The target is a DUF2513 domain-containing protein from Bacillota.

Target sequence: MKIIRLNNDCVRDLLLAIEENVGLKEYMSIDSLQLKSYSQDDLQYTALKLEEAGYINAKVSKYLDGSMDIYIFSLTWNGHKFLDNIRDNNVWSKTKGIVSKFASVSLDVLEKVAAQVITNMISQQIGQ

Starting minibinder sequence: QNYFVFIALGFVFVYDVDNKKLYAVDEKEVKSKDPEALREEILSAGVEIDEDDEDTLEFIRQAYAKAVGKDPKTLEEFREALRQSGLIKLLQ

Structure prediction before any mutation:
């Protein structure tokens, strides 16, 4: 029995791919985003969690054999805000360094840690 | 049993006063409000924070200040505040 966990790099890469490739009034199958560094299970799990957290708009079609298709429509407002925090490589590297000290973390933790990293970087600039 | 509990950054932080150890678990992984069940959840799903990891401890100290309404200014003041904590009130 395999255990699936949230892959943090897959979160960031999927959000970036959605922003880059899914235009206004369009949608795409998650498979069409060509994120070949990740297994289908990782991609599907990540999309489901992002939708559950309110970061993307997606629709799931489930089939009798247990397979599913996921269609991506957009980033939500909160999805854009989350992506804006984590797109910077310095913020992302620091965020991953902190969350790696903990077991598997939820998207909520990931977002809150990233926001705090940004706050700390701003405070350091002001204190100079 | 002397534990101090606070919630910050989406984690439940548990300080074991007797052993001077700080643990963290994702708040969504915590299912119990009973102290003994929480202890088992922390031991199985939680991560001990390395007391020598000053960068992580400084990050946690800032979150502690916001969550608890106390303002230890240094890591040493933070460690001392945790050591002087009483029984867990958050679980009530």
């Amino acid at each position: 029995m395999k255990i699936i966990r949230l892959n943090n790099d897959c979160v960031r890469d999927l959000l970036l791919a959605i922003e880059e490739n899914v235009g206004l009034k369009e949608y795409m199958s998650i498979d069409s985003l060509q994120l070949k560094s990740y297994s289908q299970d990782d991609l599907q799990y990540t999309a489901l969690k992002l939708e559950e957290a309110g970061y993307i708009n997606a629709k799931v079609s489930k089939y009798l054999d247990g397979s599913m298709d996921i269609y991506i429509f957009s980033l939500t407002w909160n999805g854009h805000k989350f992506l804006d925090n984590i797109r910077d490589n310095n913020v992302w590297s620091k965020t991953k360094g902190i969350v790696s000290k903990f077991a598997s973390v939820s998207l909520d933790v990931l977002e809150k840690v990233a926001a705090q990293v940004i706050t700390n970087m701003i405070s350091q600039q002001i204190g100079q | 049993q002397n534990y101090f509990v606070f919630i910050a950054l989406g984690f439940v932080f548990v300080y074991d006063v007797d052993n001077k150890k700080l643990y963290a678990v994702d708040e969504k992984e915590v299912k119990s409000k009973d102290p003994e069940a929480l202890r088992e959840e922390i031991l199985s799903a939680g991560v001990e924070i390395d007391e020598d990891d000053e960068d992580t401890l400084e990050f946690i100290r800032q979150a502690y200040a916001k969550a608890v309404g106390k303002d230890p200014k240094t890591l040493e003041e933070f460690r001392e505040a945790l050591r002087q904590s009483g029984l867990i009130k958050l679980l009530q």

Every structure below, and every gain, loss or tie in binding, is a computational estimate rather than a measurement.

## Mutant 1: position 62

So here's the deal with tyrosine in place of the binder's Gln62: it was predicted to bind worse than the baseline, the starting design. The glutamine, in helix 2, had hydrogen-bonded to the target's Asn120. The mutant could not be placed reliably on the target, perhaps because a rigid ring cannot reproduce that amide's geometry.

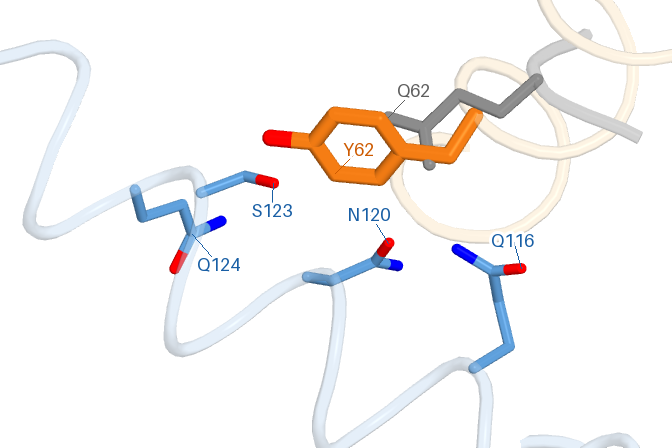
Tyrosine in place of Gln62 near the target's Gln116, Asn120, Ser123 and Gln124, with the old side chain gray, the new one orange and target residues blue. Only one of the repeated predictions is pictured each time, with dashes for its possible hydrogen bonds; a bond that most other predictions lack is treated as absent in the text.

## Mutant 2: position 47

Let's talk about isoleucine in place of the binder's Val47. It left predicted binding about the same and was not kept. Both side chains reached from a loop to the target's Phe102 and Ala103, so the extra carbon apparently fitted without adding much.

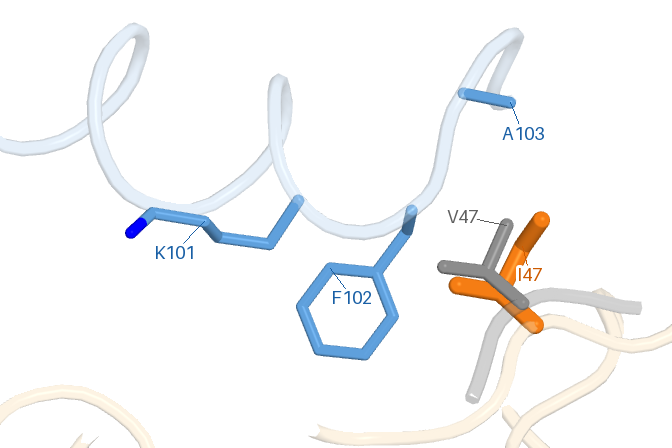
Isoleucine in place of Val47, with the target's Lys101, Phe102 and Ala103.

## Mutant 3: position 13

Once isoleucine went in place of the binder's Phe13, the modelled interaction was badly undermined. The ring, on strand 2, had rested against the target's Phe102, and the mutant had no dependable binding mode. A shorter, branched side chain may have filled that space poorly.

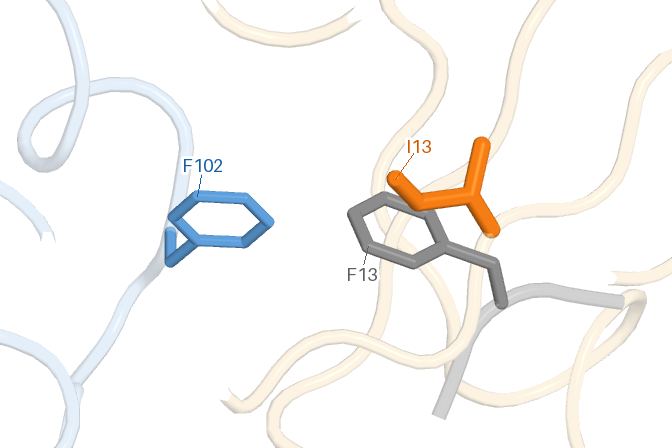
Isoleucine in place of Phe13, with the target's Phe102.

## Mutant 4: position 66

For predicted binding, tyrosine in place of the binder's Lys66 was about neutral, and the baseline stayed. This helix 2 position traded a hydrogen bond to the target's Gln116 for packing against Thr119. The binder's Leu9, Thr56 and Gln62 gained contacts while its Phe11 lost the target's Val105, and these shifts may have cancelled out.

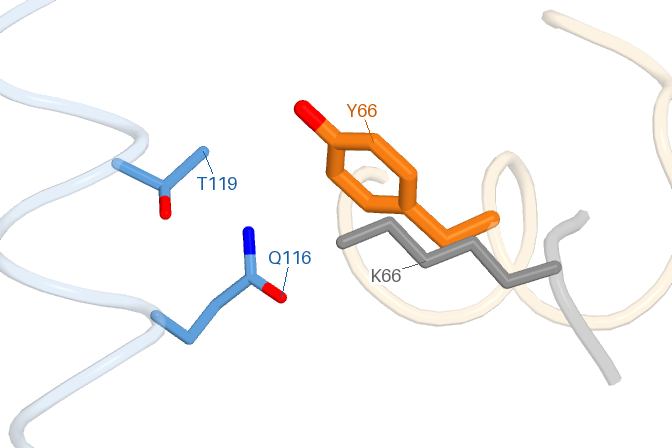
Tyrosine in place of Lys66, with the target's Gln116 and Thr119.

## Mutant 5: position 19

Here's the deal with threonine in place of the binder's Asn19: it was predicted to bind better, and it became the baseline. Neither residue at this loop position made lasting contact with the target. Elsewhere, the binder's Leu9 picked up the target's Val113, and its Lys28 let go of Ser106. The contacts don't really explain the gain.

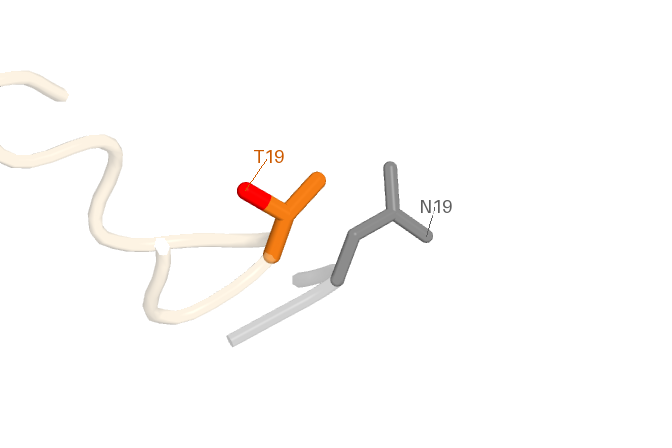
Threonine in place of Asn19, with no target residue near enough to draw.

## Mutant 6: position 59

Next, let's talk about tryptophan in place of the binder's Phe59. It hurt predicted binding and was dropped. From helix 2, phenylalanine had touched the target's Ile98, Val113, Gln116 and Val117, whereas tryptophan kept only the first two. The binder's Leu9 also lost Val113, although its Lys28 and Thr56 gained contacts. The larger ring probably sat less well on this mostly hydrophobic patch.

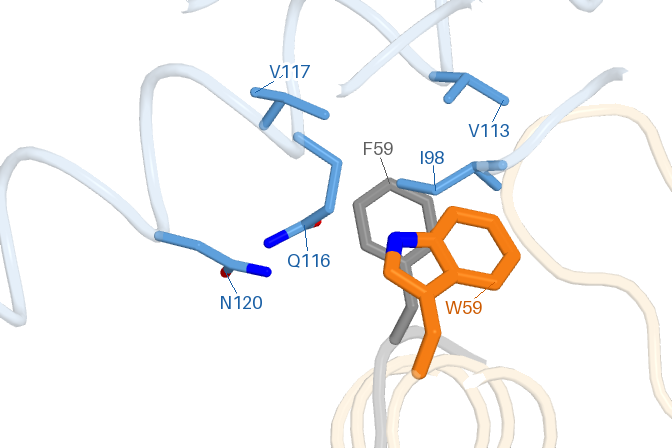
Tryptophan in place of Phe59, with the target's Ile98, Val113, Gln116, Val117 and Asn120.

## Mutant 7: position 26

With tryptophan in place of the binder's Asp26, the computed interaction was severely weakened. The aspartate, on strand 3, had hydrogen-bonded to both the backbone and side chain of the target's Ser106. No convincing complex emerged, plausibly because a bulky indole cannot stand in for a compact pair of acceptor oxygens.

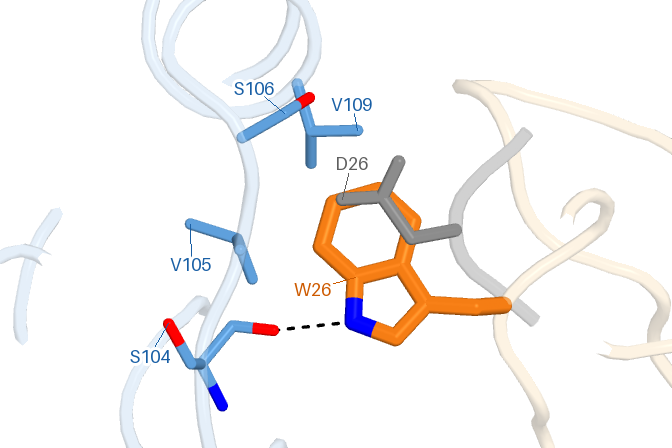
Tryptophan in place of Asp26, with the target's Ser104, Val105, Ser106 and Val109.

## Mutant 8: position 10

For predicted binding, arginine in place of the binder's Gly10 was highly detrimental. This loop glycine had only grazed the target's Asp108, Val109 and Lys112, and the mutant's position on the target was uncertain. There may have been no room for a long side chain, or the loop may have needed glycine's backbone freedom.

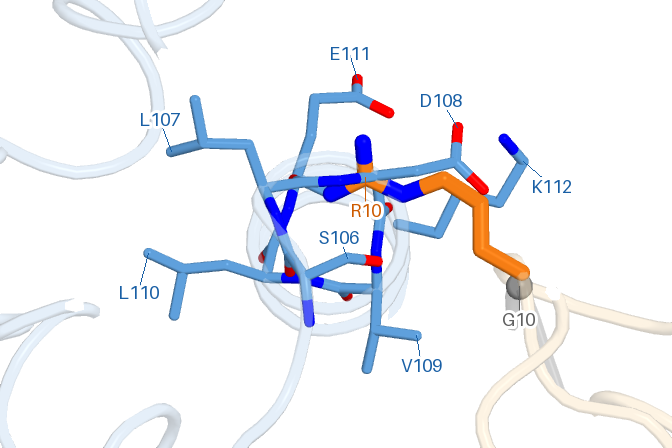
Arginine in place of Gly10, overlaid on the earlier design's pose beside target residues Ser106 through Lys112.

## Mutant 9: positions 26, 59 and 62

So here's the deal with glycine in place of the binder's Asp26, tryptophan in place of Phe59 and asparagine in place of Gln62: the mutant was predicted to bind far worse. It gave no trustworthy complex. Tryptophan had already hurt alone, and removing the carboxylate that held the target's Ser106 and shortening the amide that reached Asn120 may have added to the damage.

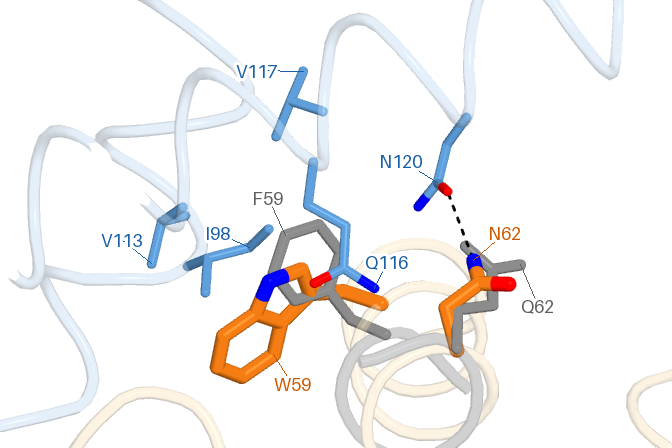
Tryptophan in place of Phe59 and asparagine in place of Gln62, with the target's Ile98, Val113, Gln116, Val117 and Asn120.

## Mutant 10: positions 11, 49 and 63

Let's talk about tyrosine in place of the binder's Phe11, serine in place of Ile49 and lysine in place of Ala63. Together they hurt predicted binding badly, leaving no reliable pose. Phe11 and Ile49 had both leaned on the target's Phe102, while Ala63 had just brushed Gln116. Added polarity around Phe102 was a possible cause, but no replacement could be singled out.

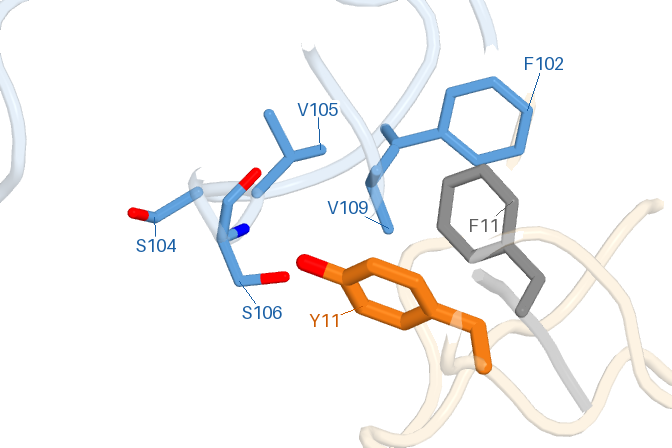
Tyrosine in place of Phe11, overlaid on the earlier design's pose with the target's Phe102, Ser104, Val105, Ser106 and Val109.

## Mutant 11: positions 26, 47 and 53

Once asparagine went in place of the binder's Asp26, proline in place of Val47 and glutamate in place of Asp53, the modelled interaction was heavily undermined. No credible arrangement remained. Any of the three could have mattered, by altering the hydrogen bonds to the target's Ser106, the loop against Phe102 and Ala103, or the salt bridge to Lys101.

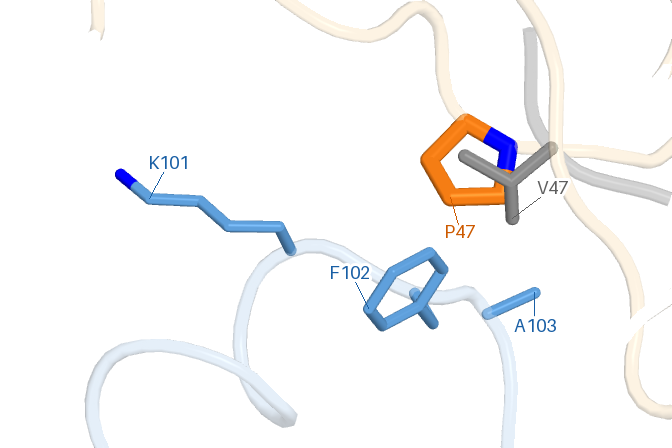
Proline in place of Val47, with the target's Lys101, Phe102 and Ala103.

## Mutant 12: positions 11, 53 and 59

For predicted binding, methionine in place of the binder's Phe11, glutamate in place of Asp53 and aspartate in place of Phe59 were very harmful together. The complex could not be modelled with confidence. A charge against the target's Ile98, Val113 and Val117 was a likely culprit, since burying a carboxylate is costly, but it was not tested alone.

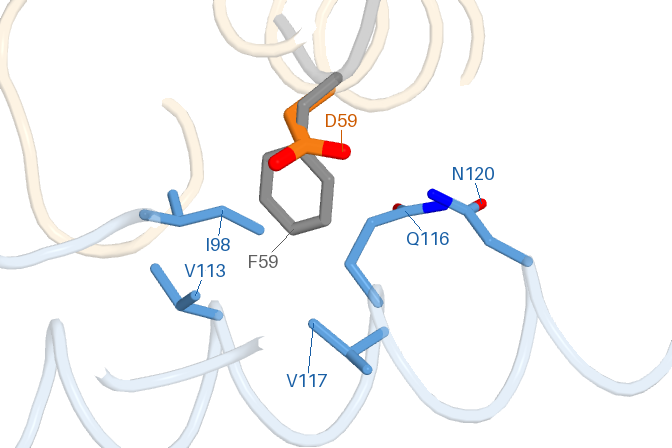
Aspartate in place of Phe59, overlaid on the earlier design's pose with the target's Ile98, Val113, Gln116, Val117 and Asn120.

## Mutant 13: position 66

Here's the deal with tyrosine in place of the binder's Lys66, now alongside Thr19: it was predicted to bind worse. The hydrogen bond to the target's Gln116 disappeared again, but this time the ring found no stable partner, which may explain the difference from mutant 4. The binder's Lys28 regained the target's Ser106, apparently too little to compensate.

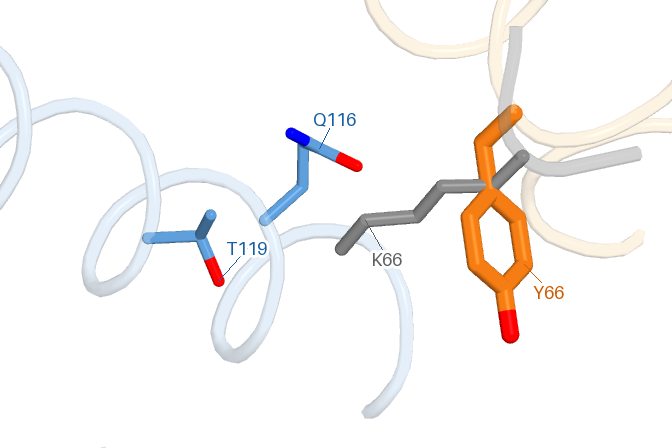
Tyrosine in place of Lys66, with the target's Gln116 and Thr119.

## Mutant 14: positions 9, 56 and 66

Let's talk about glutamine in place of the binder's Leu9, tryptophan in place of Thr56 and asparagine in place of Lys66. They hurt predicted binding and left the pose in doubt. The set put a polar group by the target's Val113, added bulk where threonine had skimmed Lys101, and shortened the partner of Gln116. Their effects could not be separated.

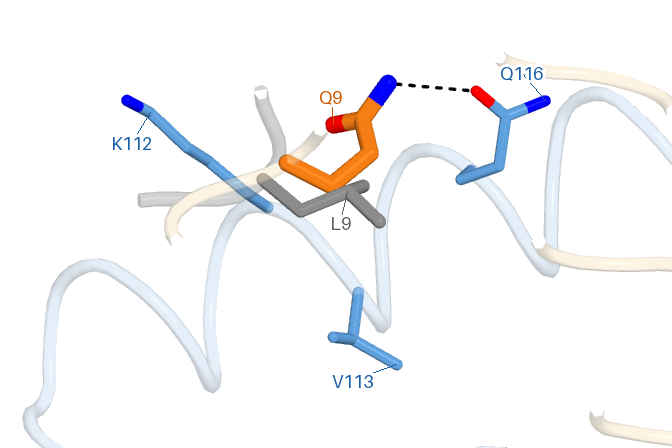
Glutamine in place of Leu9, with the target's Lys112, Val113 and Gln116.

## Mutant 15: positions 9, 11 and 59

With asparagine in place of the binder's Leu9 and leucine in place of both Phe11 and Phe59, the computed interaction was greatly weakened. No dependable complex formed in the model. Leu9 and Phe59 had both covered the target's Val113 and Gln116, so that patch may have lost too much cover, though this mutant alone could not assign blame.

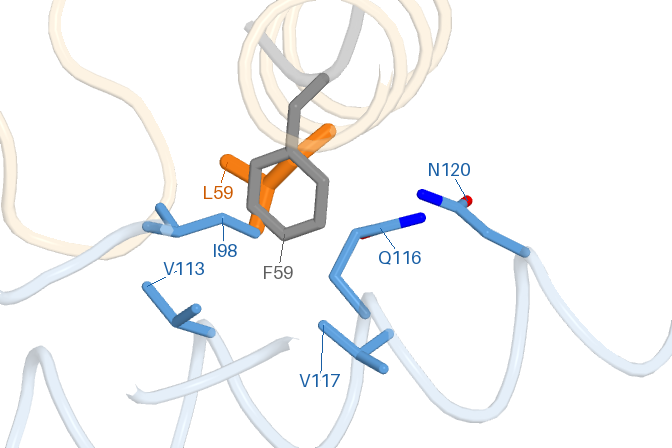
Leucine in place of Phe59, with the target's Ile98, Val113, Gln116, Val117 and Asn120.

## Mutant 16: positions 9, 11 and 66

For predicted binding, isoleucine in place of the binder's Leu9, tryptophan in place of Phe11 and glycine in place of Lys66 were strongly detrimental as a set. The pose was unresolved. Tryptophan may have crowded the target's Phe102, Val105 and Val109, while glycine could not supply lysine's hydrogen bond to Gln116 and tends to destabilize helices.

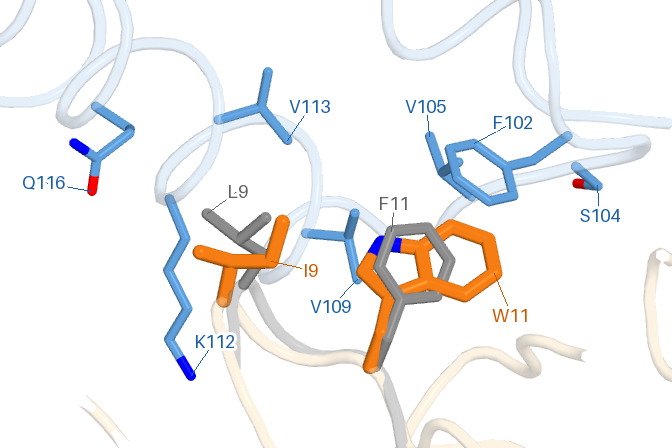
Tryptophan in place of Phe11 and isoleucine in place of Leu9, with target residues including Phe102, Val109 and Val113.

## Mutant 17: position 10

So here's the deal with lysine in place of the binder's Gly10: it was predicted to bind far worse. As with arginine, no reliable pose emerged, despite the target's nearby Asp108 offering an opposite charge. Crowding, loop strain or repulsion from the target's Lys112 would fit both results.

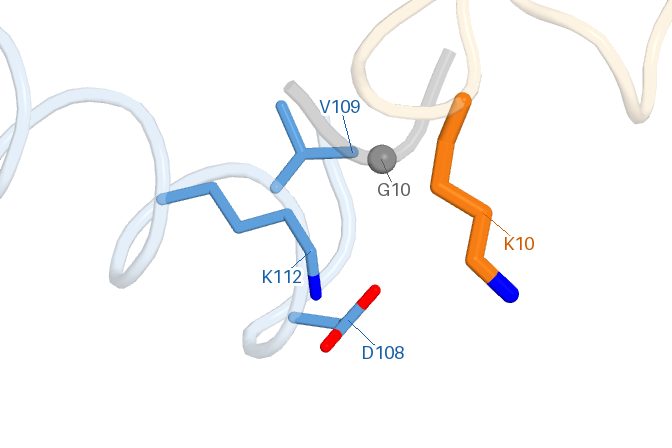
Lysine in place of Gly10, with the target's Asp108, Val109 and Lys112.

## Mutant 18: position 11

Let's talk about leucine in place of the binder's Phe11 on its own. It helped predicted binding a great deal and became the baseline. On strand 2, leucine kept the target's Phe102 and Val109 but gave up Val105. The binder's Leu9 shifted from Gln116 to Lys112, its Phe13 registered contact with Phe102, and its Thr56 met Lys101. The smaller side chain may have let the surfaces settle together. In hindsight, mutant 15 probably suffered from its other replacements.

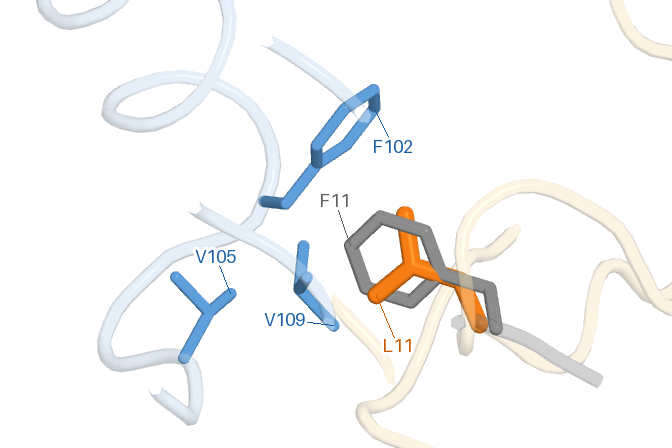
Leucine in place of Phe11, with the target's Phe102, Val105 and Val109.

## Mutant 19: positions 9, 42 and 89

Once isoleucine went in place of the binder's Leu9, valine in place of Ile42 and serine in place of Lys89, the modelled interaction was strengthened, and all three were kept. Ile9 held leucine's contacts with the target's Lys112 and Val113. Positions 42, in helix 1, and 89, in a loop, had no persistent target contact before or after. The binder's Lys28 gained the target's Asp108, and its Phe13 lost Phe102. The contacts did not reveal which replacement helped.

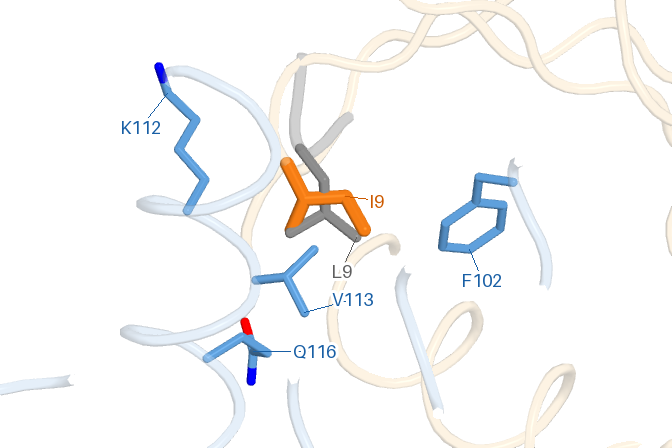
Isoleucine in place of Leu9, with the target's Phe102, Lys112, Val113 and Gln116.

## What the predictions favored

Mutant 19 was the best design overall, with a confidently modelled interface and far better predicted binding than the start. It carried Ile9, Leu11, Thr19, Val42 and Ser89.

Final sequence: QNYFVFIAIGLVFVYDVDTKKLYAVDEKEVKSKDPEALREEVLSAGVEIDEDDEDTLEFIRQAYAKAVGKDPKTLEEFREALRQSGLISLLQ

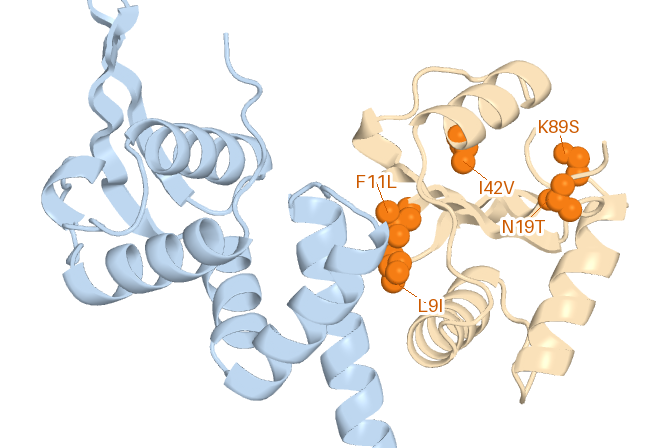
The whole final complex, with the target pale blue, the binder pale orange and side chains that differ from the start as orange spheres.

The predictions favored well-fitted hydrophobic side chains over sheer size. The target's Phe102 was surrounded by the binder's Leu11, Ile49, Thr56 and Ile60, with Leu11 also reaching Val109. Binder position 9 suited leucine or isoleucine against the target's Lys112 and Val113, and position 59 did best with phenylalanine across Ile98, Val113, Gln116 and Val117.

Around that core, the models favored keeping the binder's polar partners: Asp26 for the target's Ser106, Asp53 for Lys101 and Gln62 for Asn120, with Lys28 lying against Ser106 and Asp108. The binder's Phe13 and Lys66 also looked worth retaining, although neither made a steady contact in the final model.

The clearest things to avoid in the binder were long basic residues at Gly10, tryptophan at 26 or 59, isoleucine at 13 and tyrosine at 62. Polar or charged replacements in the hydrophobic core also fared poorly in the predictions, but they were only tried in combinations.